User: The target is translation initiation factor IF-1.

Target sequence: MPKDDSIEVEGTVMEPLPNAMFRVVLDNGHKVLAHISGKMRMHFIRILPGDKVKVELSPYDLTRGRITYRAK

Starting nanobody, numbered sequentially along the chain: QVQLVESGGGLAQAGGSLRLSCAASGRTSNILSVAWFRQPPGKEREFVAAGYVSSPTTYYADSVKGRFTISRDNAKNTVYLQMNSLKPEDTAVYYCAATAEVDDSEFRREIYWGQGTQVTVSS

The two are predicted to dock like this:
Amino acid sequence: MPKDDSIEVEGTVMEPLPNAMFRVVLDNGHKVLAHISGKMRMHFIRILPGDKVKVELSPYDLTRGRITYRAK
Amino acid sequence: QVQLVESGGGLAQAGGSLRLSCAASGRTSNILSVAWFRQPPGKEREFVAAGYVSSPTTYYADSVKGRFTISRDNAKNTVYLQMNSLKPEDTAVYYCAATAEVDDSEFRREIYWGQGTQVTVSS
């Protein structure tokens, strides 16, 4: 989709959850459940507590998202 | 278990304004987030605006930033979309959506949709 209908935010990983999910605290203070992208999983990207990440929020549920980038 | 009813659509001139309302009833205490979507003629539904129930944080599609404002009146369980500086491209059926937690589970959600309200903007 060429239109930017995605909601991109930044946050910090709090803890890992089963099935490659993570609890993330967004910079705005909201907590979300996020999965890693399939591409990151395919490249064995490790996500640890304290990592800064970009999250694509679902417009259908602002408490859920997809981690698309890990910063060091 | 949540019902949403949109109103406020209609015909507007380019440059004009409309305010859409979305009244929620039923088990509204479990709603976590609300959103507006629209479906232009012949196109797929697209995101317009969204917000959390628990804070003033809001998000907008680029095409409506600065022109549309989502807001809420908690006492009336009603979500609003103030649409200013309307353009013919804003012509669409506008849908209200709300996402609620199911059984107090952080892992289960249900999405409720209104029936939609038509907005038509003429040049």
């Amino acid at each position: 989709m060429p239109k930017d209908d995605s909601i991109e935010v930044e946050g910090t990983v709090m803890e890992p959850l089963p099935n490659a999910m993570f609890r993330v605290v967004l910079d705005n203070g909201h907590k979300v459940l996020a999965h890693i992208s399939g591409k990151m999983r395919m490249h064995f990207i490790r996500i640890l507590p304290g990592d800064k990440v970009k999250v694509e929020l679902s417009p259908y549920d602002l408490t859920r998202g997809r981690i698309t980038y890990r910063a060091k | 278990q949540v019902q949403l009813v949109e109103s406020g659509g209609g015909l507007a001139q380019a440059g004009g304004s409309l305010r859409l309302s979305c009244a929620a009833s039923g088990r509204t205490s479990n709603i976590l987030s609300v959103a507006w979507f629209r479906q232009p003629p012949g196109k797929e539904r697209e995101f317009v605006a969204a917000g959390y129930v628990s804070s003033p944080t809001t998000y907008y599609a680029d095409s409506v930033k600065g022109r549309f404002t989502i807001s809420r009146d908690n006492a009336k369980n009603t979500v609003y979309l103030q649409m200013n500086s309307l353009k013919p491209e804003d012509t669409a059926v506008y849908y209200c959506a709300a996402t609620a937690e199911v059984d107090d589970s952080e892992f289960r959600r249900e999405i409720y949709w209104g029936q939609g309200t038509q907005v038509t903007v003429s040049s």

Expert: Every structure and binding outcome here comes from computation, and none from experiment.

User: Would you expect Leu32 to Thr, in CDR1, to help this binder engage the target?

Expert: Yes, it should help. Leucine rests against the target's Thr63, whereas threonine only grazes Thr63 and Asp61, and the binder's Arg109 gains contact with target Arg64. A smaller, more polar residue may suit this polar loop. This candidate becomes the template, the best design so far.

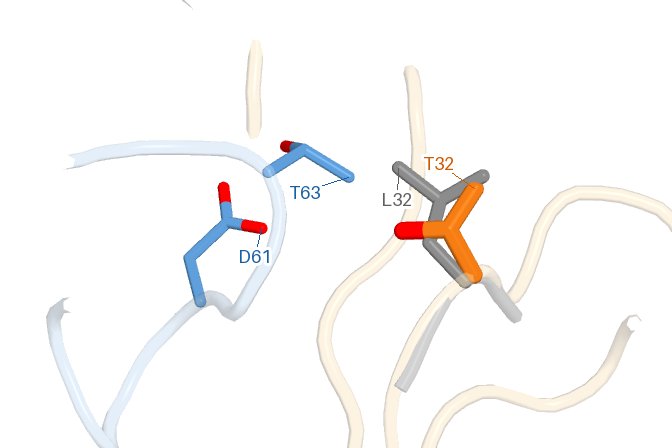
Leu32 to Thr beside target Asp61 and Thr63, with the old side chain gray, the new orange and target residues blue. In every panel, a dashed line is a polar contact in that particular model; a bond that most other predictions lack is treated as absent in the text.

User: Are Tyr52 to Trp, Ser55 to Leu and Thr57 to Ile, all in CDR2, tolerated without loss of affinity?

Expert: No, predicted affinity drops, so the template stays. Tryptophan reaches more of the target, adding Leu26, Val32 and Thr63, and isoleucine settles against target Asp-like amide residue Asn28. But two hydrogen bonds disappear: Tyr52's to the target's Leu62 backbone and Ser55's to its His30. The extra nonpolar contact apparently fails to compensate.

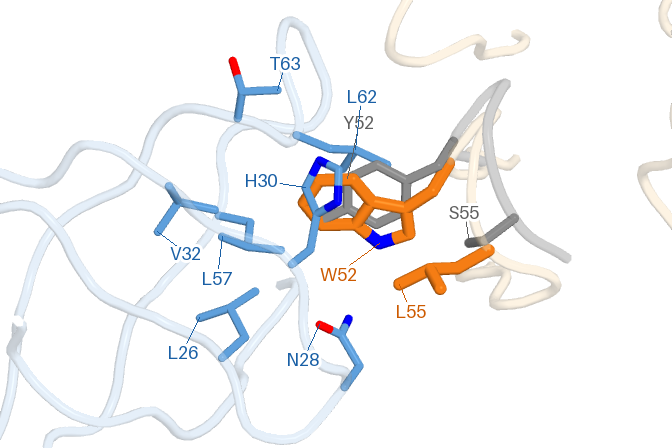
Tyr52 to Trp and Ser55 to Leu near target Leu26, His30 and Leu62.

User: Is complex formation favoured or disfavoured by Ser55 to Gly?

Expert: Neither; predicted formation is about the same, and the template keeps serine. Glycine loses the hydrogen bond to target His30, but the backbone of the binder's Ser54 forms one instead, which may make up for it.

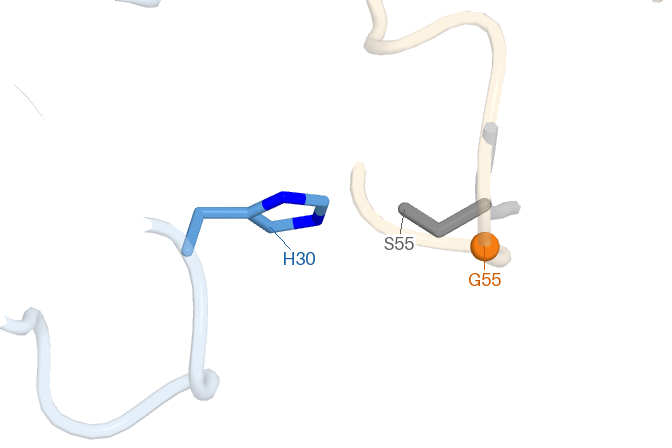
Ser55 to Gly beside target His30.

User: Any binding penalty from Thr57 to Val with Tyr59 to Phe, in CDR2?

Expert: None; the pair is a predicted bonus and enters the template. Valine lies against target Asn28, which threonine only brushes. Phenylalanine gives up tyrosine's hydrogen bond to Asn28 but still covers the target's Ile7, Val9, Leu57 and Leu62. Shedding two hydroxyls beside this hydrophobic patch may help, though neither substitution is tested alone.

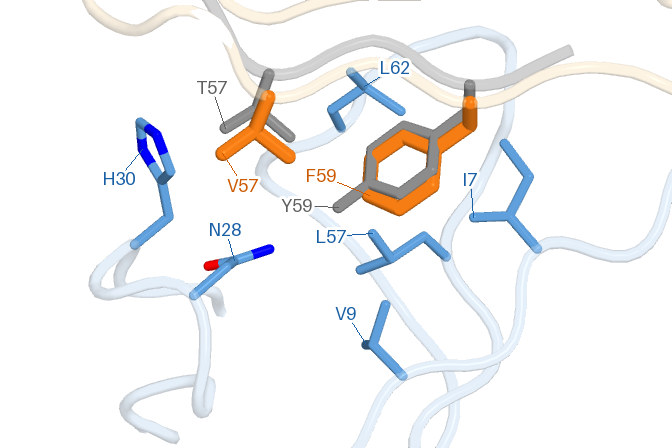
Tyr59 to Phe and Thr57 to Val near target Ile7, Val9, Asn28 and Leu62.

User: Tell me if Thr99 to Ser, Asp104 to Gly and Arg109 to Ser, in CDR3, compromise binding.

Expert: They don't; they strengthen predicted binding, and all join the template. Ser99 hydrogen-bonds to target Asp61, replacing threonine's bond to the target's Tyr60 backbone. Ser109 also bonds to Asp61, giving up arginine's salt bridge there and its contacts with target Thr63 and Arg64. Position 104 makes no lasting contact either way. Two small hydroxyls may suit the carboxylate, but the credit cannot be divided.

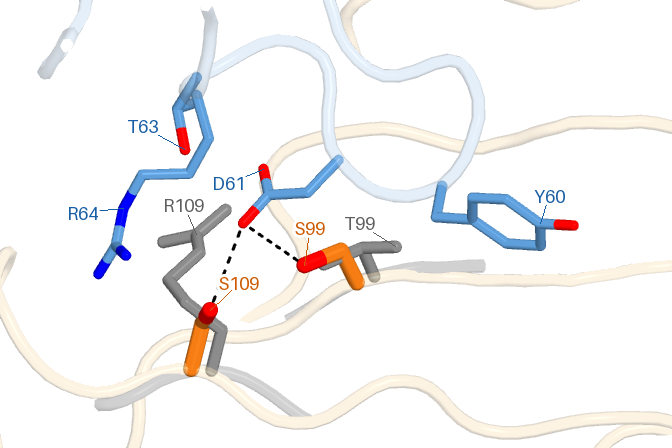
Arg109 to Ser and Thr99 to Ser near target Tyr60, Asp61, Thr63 and Arg64.

User: Would you expect Phe59 to Met to help engagement?

Expert: No, it should hinder engagement severely. Phenylalanine spans the target's Ile7, Val9, Leu57 and Leu62, while methionine yields no reliable model of the complex. A flexible chain is probably a poor stand-in for a flat ring.

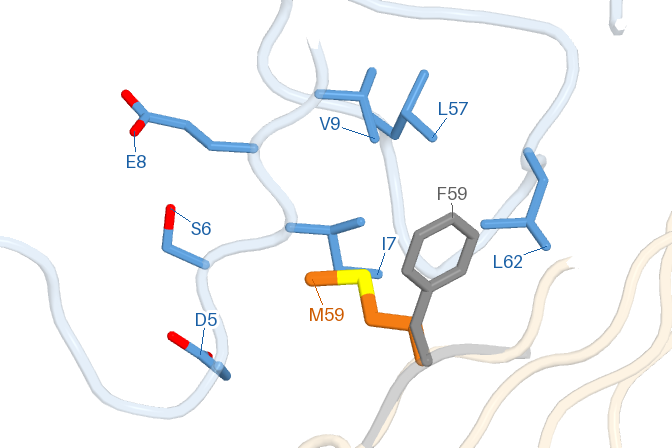
Phe59 to Met laid onto the template's pose, near target Ile7, Val9, Leu57 and Leu62.

User: Is Tyr52 to Leu tolerated without loss of affinity?

Expert: No, much predicted affinity is lost. Leucine still touches target His30 and Leu62 but cannot hydrogen-bond to the Leu62 backbone. The binder's Ser55 and Glu106 also lose their bonds to target His30 and Arg64, although its Phe107 gains contact with target Arg23. Tyrosine seems to steady the wider interface.

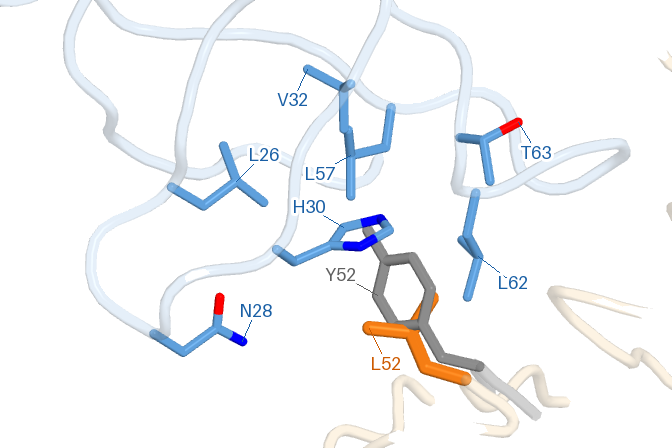
Tyr52 to Leu near target His30 and Leu62.

User: Is complex formation favoured or disfavoured by Tyr52 to Met with two CDR3 substitutions, Arg108 to Glu and Ser109 to Lys?

Expert: Strongly disfavoured in the prediction, which finds no dependable placement. Methionine lacks tyrosine's hydroxyl, lysine replaces a compact partner of target Asp61, and glutamate reverses a charge that only skims target Arg64. Losing Tyr52 may be enough, given the leucine result.

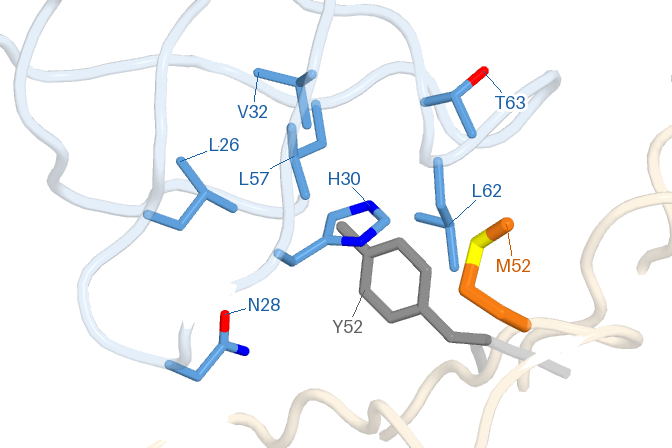
Tyr52 to Met near target His30, Val32 and Leu62.

User: Any binding penalty from Ser33 to Trp, in CDR1, with Val57 to His?

Expert: Yes, a large predicted penalty, and the binder's position becomes uncertain. Ser33 sits against target Leu62 and hydrogen-bonds to its backbone, where tryptophan is probably too bulky. Histidine's effect on the contact with target Asn28 cannot be separated out.

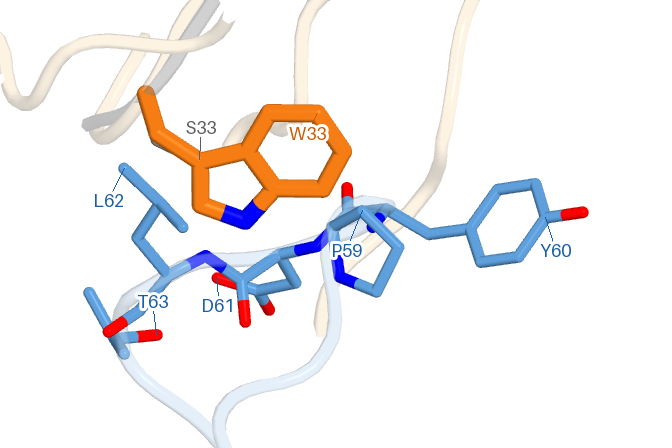
Ser33 to Trp laid onto the template's pose, near target Asp61, Leu62 and Thr63.

User: Tell me if Phe59 to Ile with Glu106 to Leu, in CDR3, compromises binding.

Expert: Yes, predicted binding is badly compromised, with no trustworthy complex. Isoleucine removes the ring from the target's hydrophobic patch, and leucine cannot keep glutamate's salt bridge with target Arg23. Either loss could be responsible.

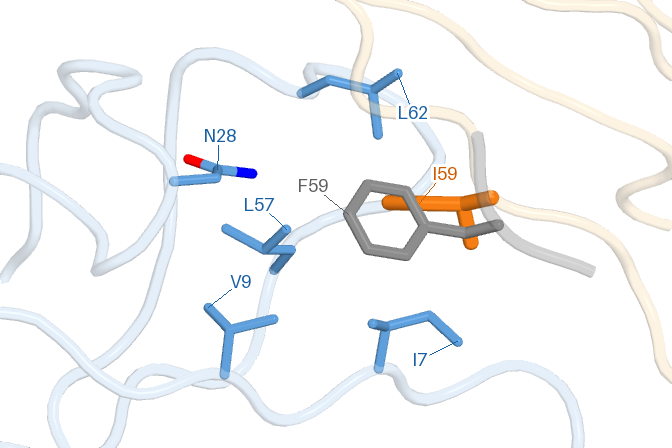
Phe59 to Ile near target Ile7, Val9, Leu57 and Leu62.

User: Would you expect Ser33 to Thr, Phe59 to Tyr and Glu106 to Pro to help engagement?

Expert: No, they should hinder it. Threonine keeps the bond to the target's Leu62 backbone and adds contact with its Asp61. Tyrosine covers the same patch and regains the bond to target Asn28. Proline retains the backbone bond to target Arg64 but loses the Arg23 salt bridge, a plausible cause that isn't tested alone.

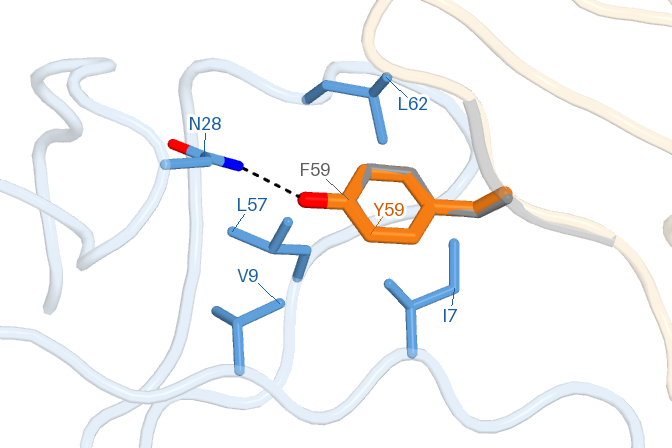
Phe59 to Tyr near target Ile7, Val9 and Asn28.

User: Are Phe59 to Trp, Phe107 to Tyr and Ser109 to Asp tolerated without loss of affinity?

Expert: No, predicted affinity falls steeply, and no clear binding arrangement emerges. Tryptophan may overfill the hydrophobic patch, tyrosine adds a hydroxyl to the CDR3 ring touching target Leu33, and aspartate could repel target Asp61, which serine hydrogen-bonds. Their individual effects are unknown.

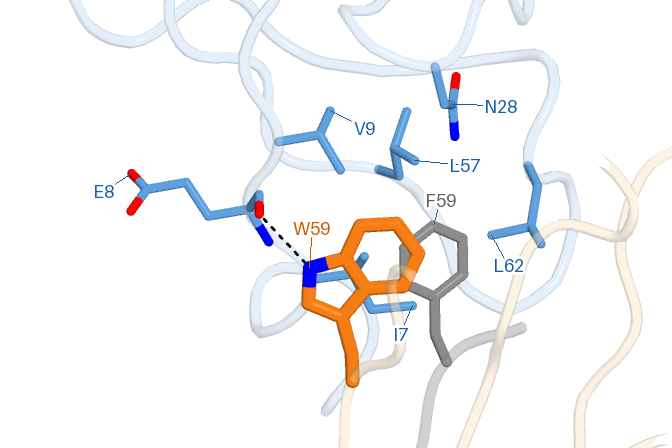
Phe59 to Trp near target Ile7, Val9, Leu57 and Leu62.

User: Is complex formation favoured or disfavoured by Phe59 to Leu?

Expert: Heavily disfavoured, by prediction. The ring's contacts with target Ile7, Val9, Leu57 and Leu62 give way to a complex that cannot be modelled reliably. As with methionine, hydrophobicity alone seems insufficient, suggesting that the ring's breadth and shape matter.

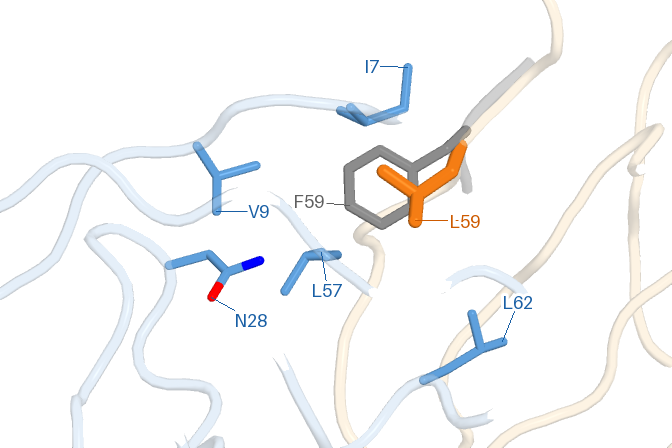
Phe59 to Leu near target Ile7, Val9, Leu57 and Leu62.

User: Any binding penalty from Ser33 to Phe?

Expert: Yes, a heavy predicted penalty. The ring touches target Asp61, Leu62 and Thr63 but loses serine's bond to the Leu62 backbone. The binder's Ala50, Ser55 and Phe59 also lose contacts with target Leu62, His30 and Leu57, respectively. The added bulk probably wedges the surfaces apart.

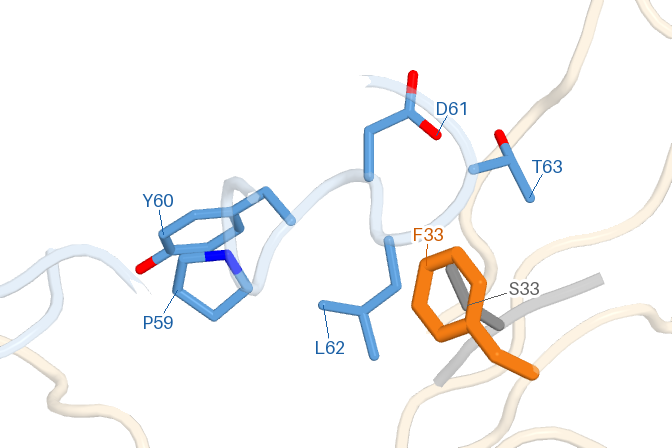
Ser33 to Phe near target Asp61, Leu62 and Thr63.

User: Tell me if Tyr52 to Asn with Phe107 to Ile compromises binding.

Expert: Yes, severely, according to a prediction that cannot settle on a placement. Asparagine can hydrogen-bond but is probably too short to replace tyrosine against target His30 and Leu62. Isoleucine also removes the ring beside target Leu33, so both may contribute.

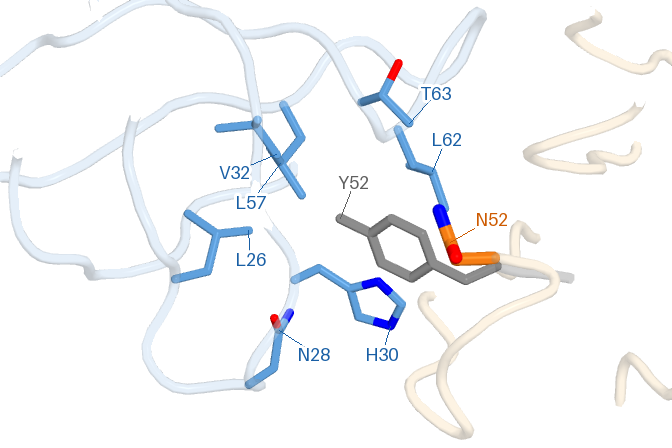
Tyr52 to Asn laid onto the template's pose, near target His30 and Leu62.

User: Would you expect Tyr52 to Ser with Phe59 to Leu to help engagement?

Expert: No, they should greatly hinder it, and the modelled complex is unreliable. Both CDR2 rings flanking target Leu62 are gone. Leucine at 59 is already very damaging alone, so this says little about serine.

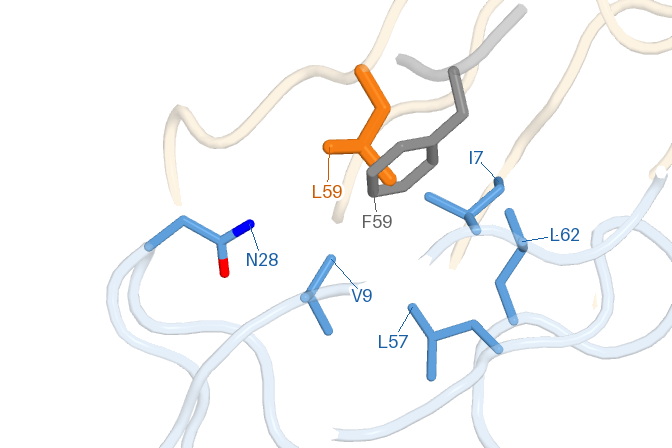
Phe59 to Leu near target Ile7, Val9, Leu57 and Leu62.

User: Are Ser99 to Gly and Glu106 to Gly tolerated without loss of affinity?

Expert: No, the predicted loss is large, with no well-defined complex. The glycines remove the side chains that hydrogen-bond to target Asp61 and form the salt bridge with target Arg23. They may also make CDR3 too flexible.

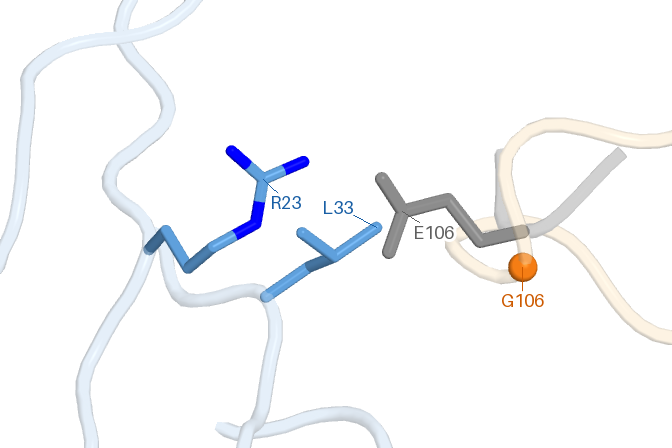
Glu106 to Gly laid onto the template's pose, near target Arg23 and Leu33.

User: Is complex formation favoured or disfavoured by Tyr52 to Ile, Phe59 to Tyr and Glu106 to Gln?

Expert: Sharply disfavoured in the model, which gives no credible arrangement. Isoleucine cannot supply tyrosine's bond to the target's Leu62 backbone, and glutamine removes the charge facing target Arg23. Tyr59 fits in earlier designs, making the other two likelier causes.

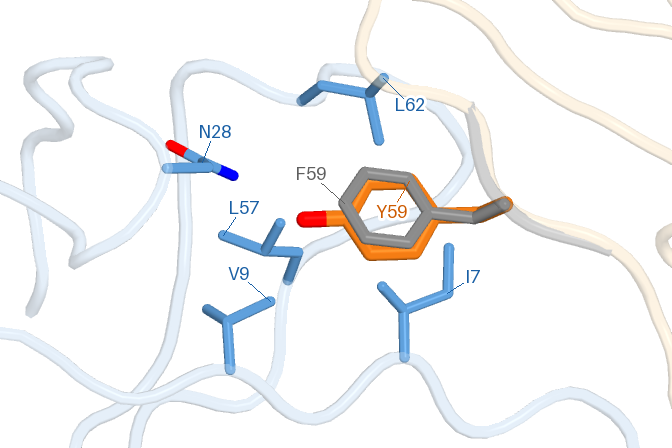
Phe59 to Tyr laid onto the template's pose, near target Ile7, Val9 and Asn28.

User: Any binding penalty from Ala35 to Ile, in CDR1?

Expert: Yes, a large predicted penalty. Alanine just brushes target Pro59, while isoleucine presses against target Tyr60. The contacts don't explain so large a drop, though crowding is possible.

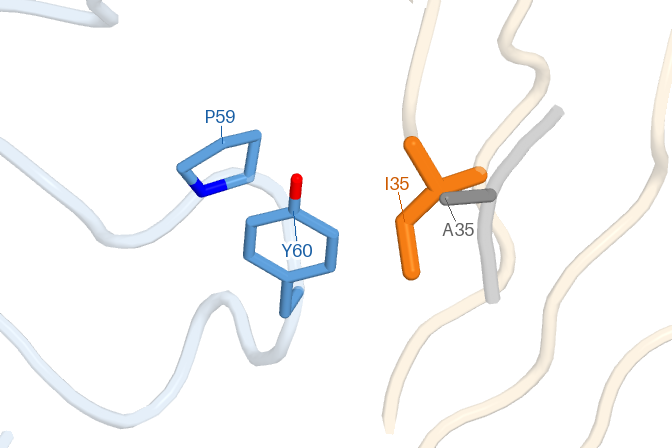
Ala35 to Ile beside target Pro59 and Tyr60.

User: Which design comes out best overall?

Expert: The template carrying Leu32 to Thr, Thr57 to Val, Tyr59 to Phe, Thr99 to Ser, Asp104 to Gly and Arg109 to Ser. Its predicted binding is far better than the starting nanobody's, although the modelled interface is only moderately certain.

Final sequence: QVQLVESGGGLAQAGGSLRLSCAASGRTSNITSVAWFRQPPGKEREFVAAGYVSSPVTFYADSVKGRFTISRDNAKNTVYLQMNSLKPEDTAVYYCAASAEVDGSEFRSEIYWGQGTQVTVSS

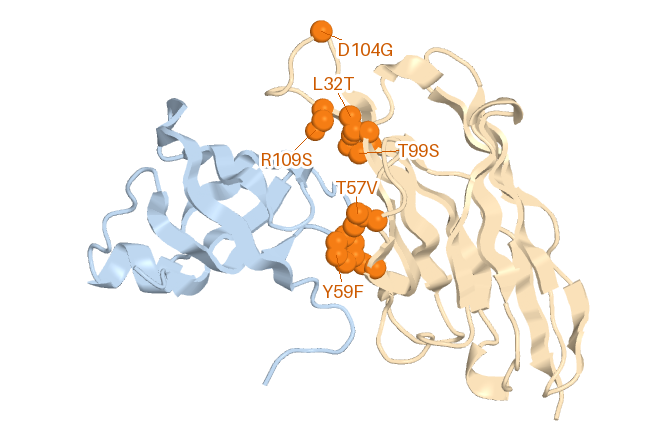
The final complex, with the target pale blue, the binder pale orange and side chains differing from the start as orange spheres.

User: What does this target want from a binder?

Expert: The predictions favour a close fit around the target's loop from Pro59 to Leu62. In CDR2, they favour Phe59 over the target's hydrophobic patch, Val57 beside target Asn28, and Tyr52, which both touches target Leu62 and hydrogen-bonds to its backbone. In CDR1, they favour small side chains: Thr32, Ala35 and the hydrogen-bonding Ser33.

In CDR3, the preferred combination has Ser99 and Ser109 bonding to target Asp61, Glu106 pairing with target Arg23, and Phe107 against target Leu33, though none is varied alone. The binder's Phe37, Phe47, Ile111 and Trp113 supply hydrophobic cover for target Pro59 and Tyr60, but are never substituted.

The predictions argue against non-aromatic residues at binder position 59, replacing Tyr52, adding bulk at 33 or 35, and probably removing the charge at 106. Extra contact is a poor bet when it costs well-placed hydrogen bonds.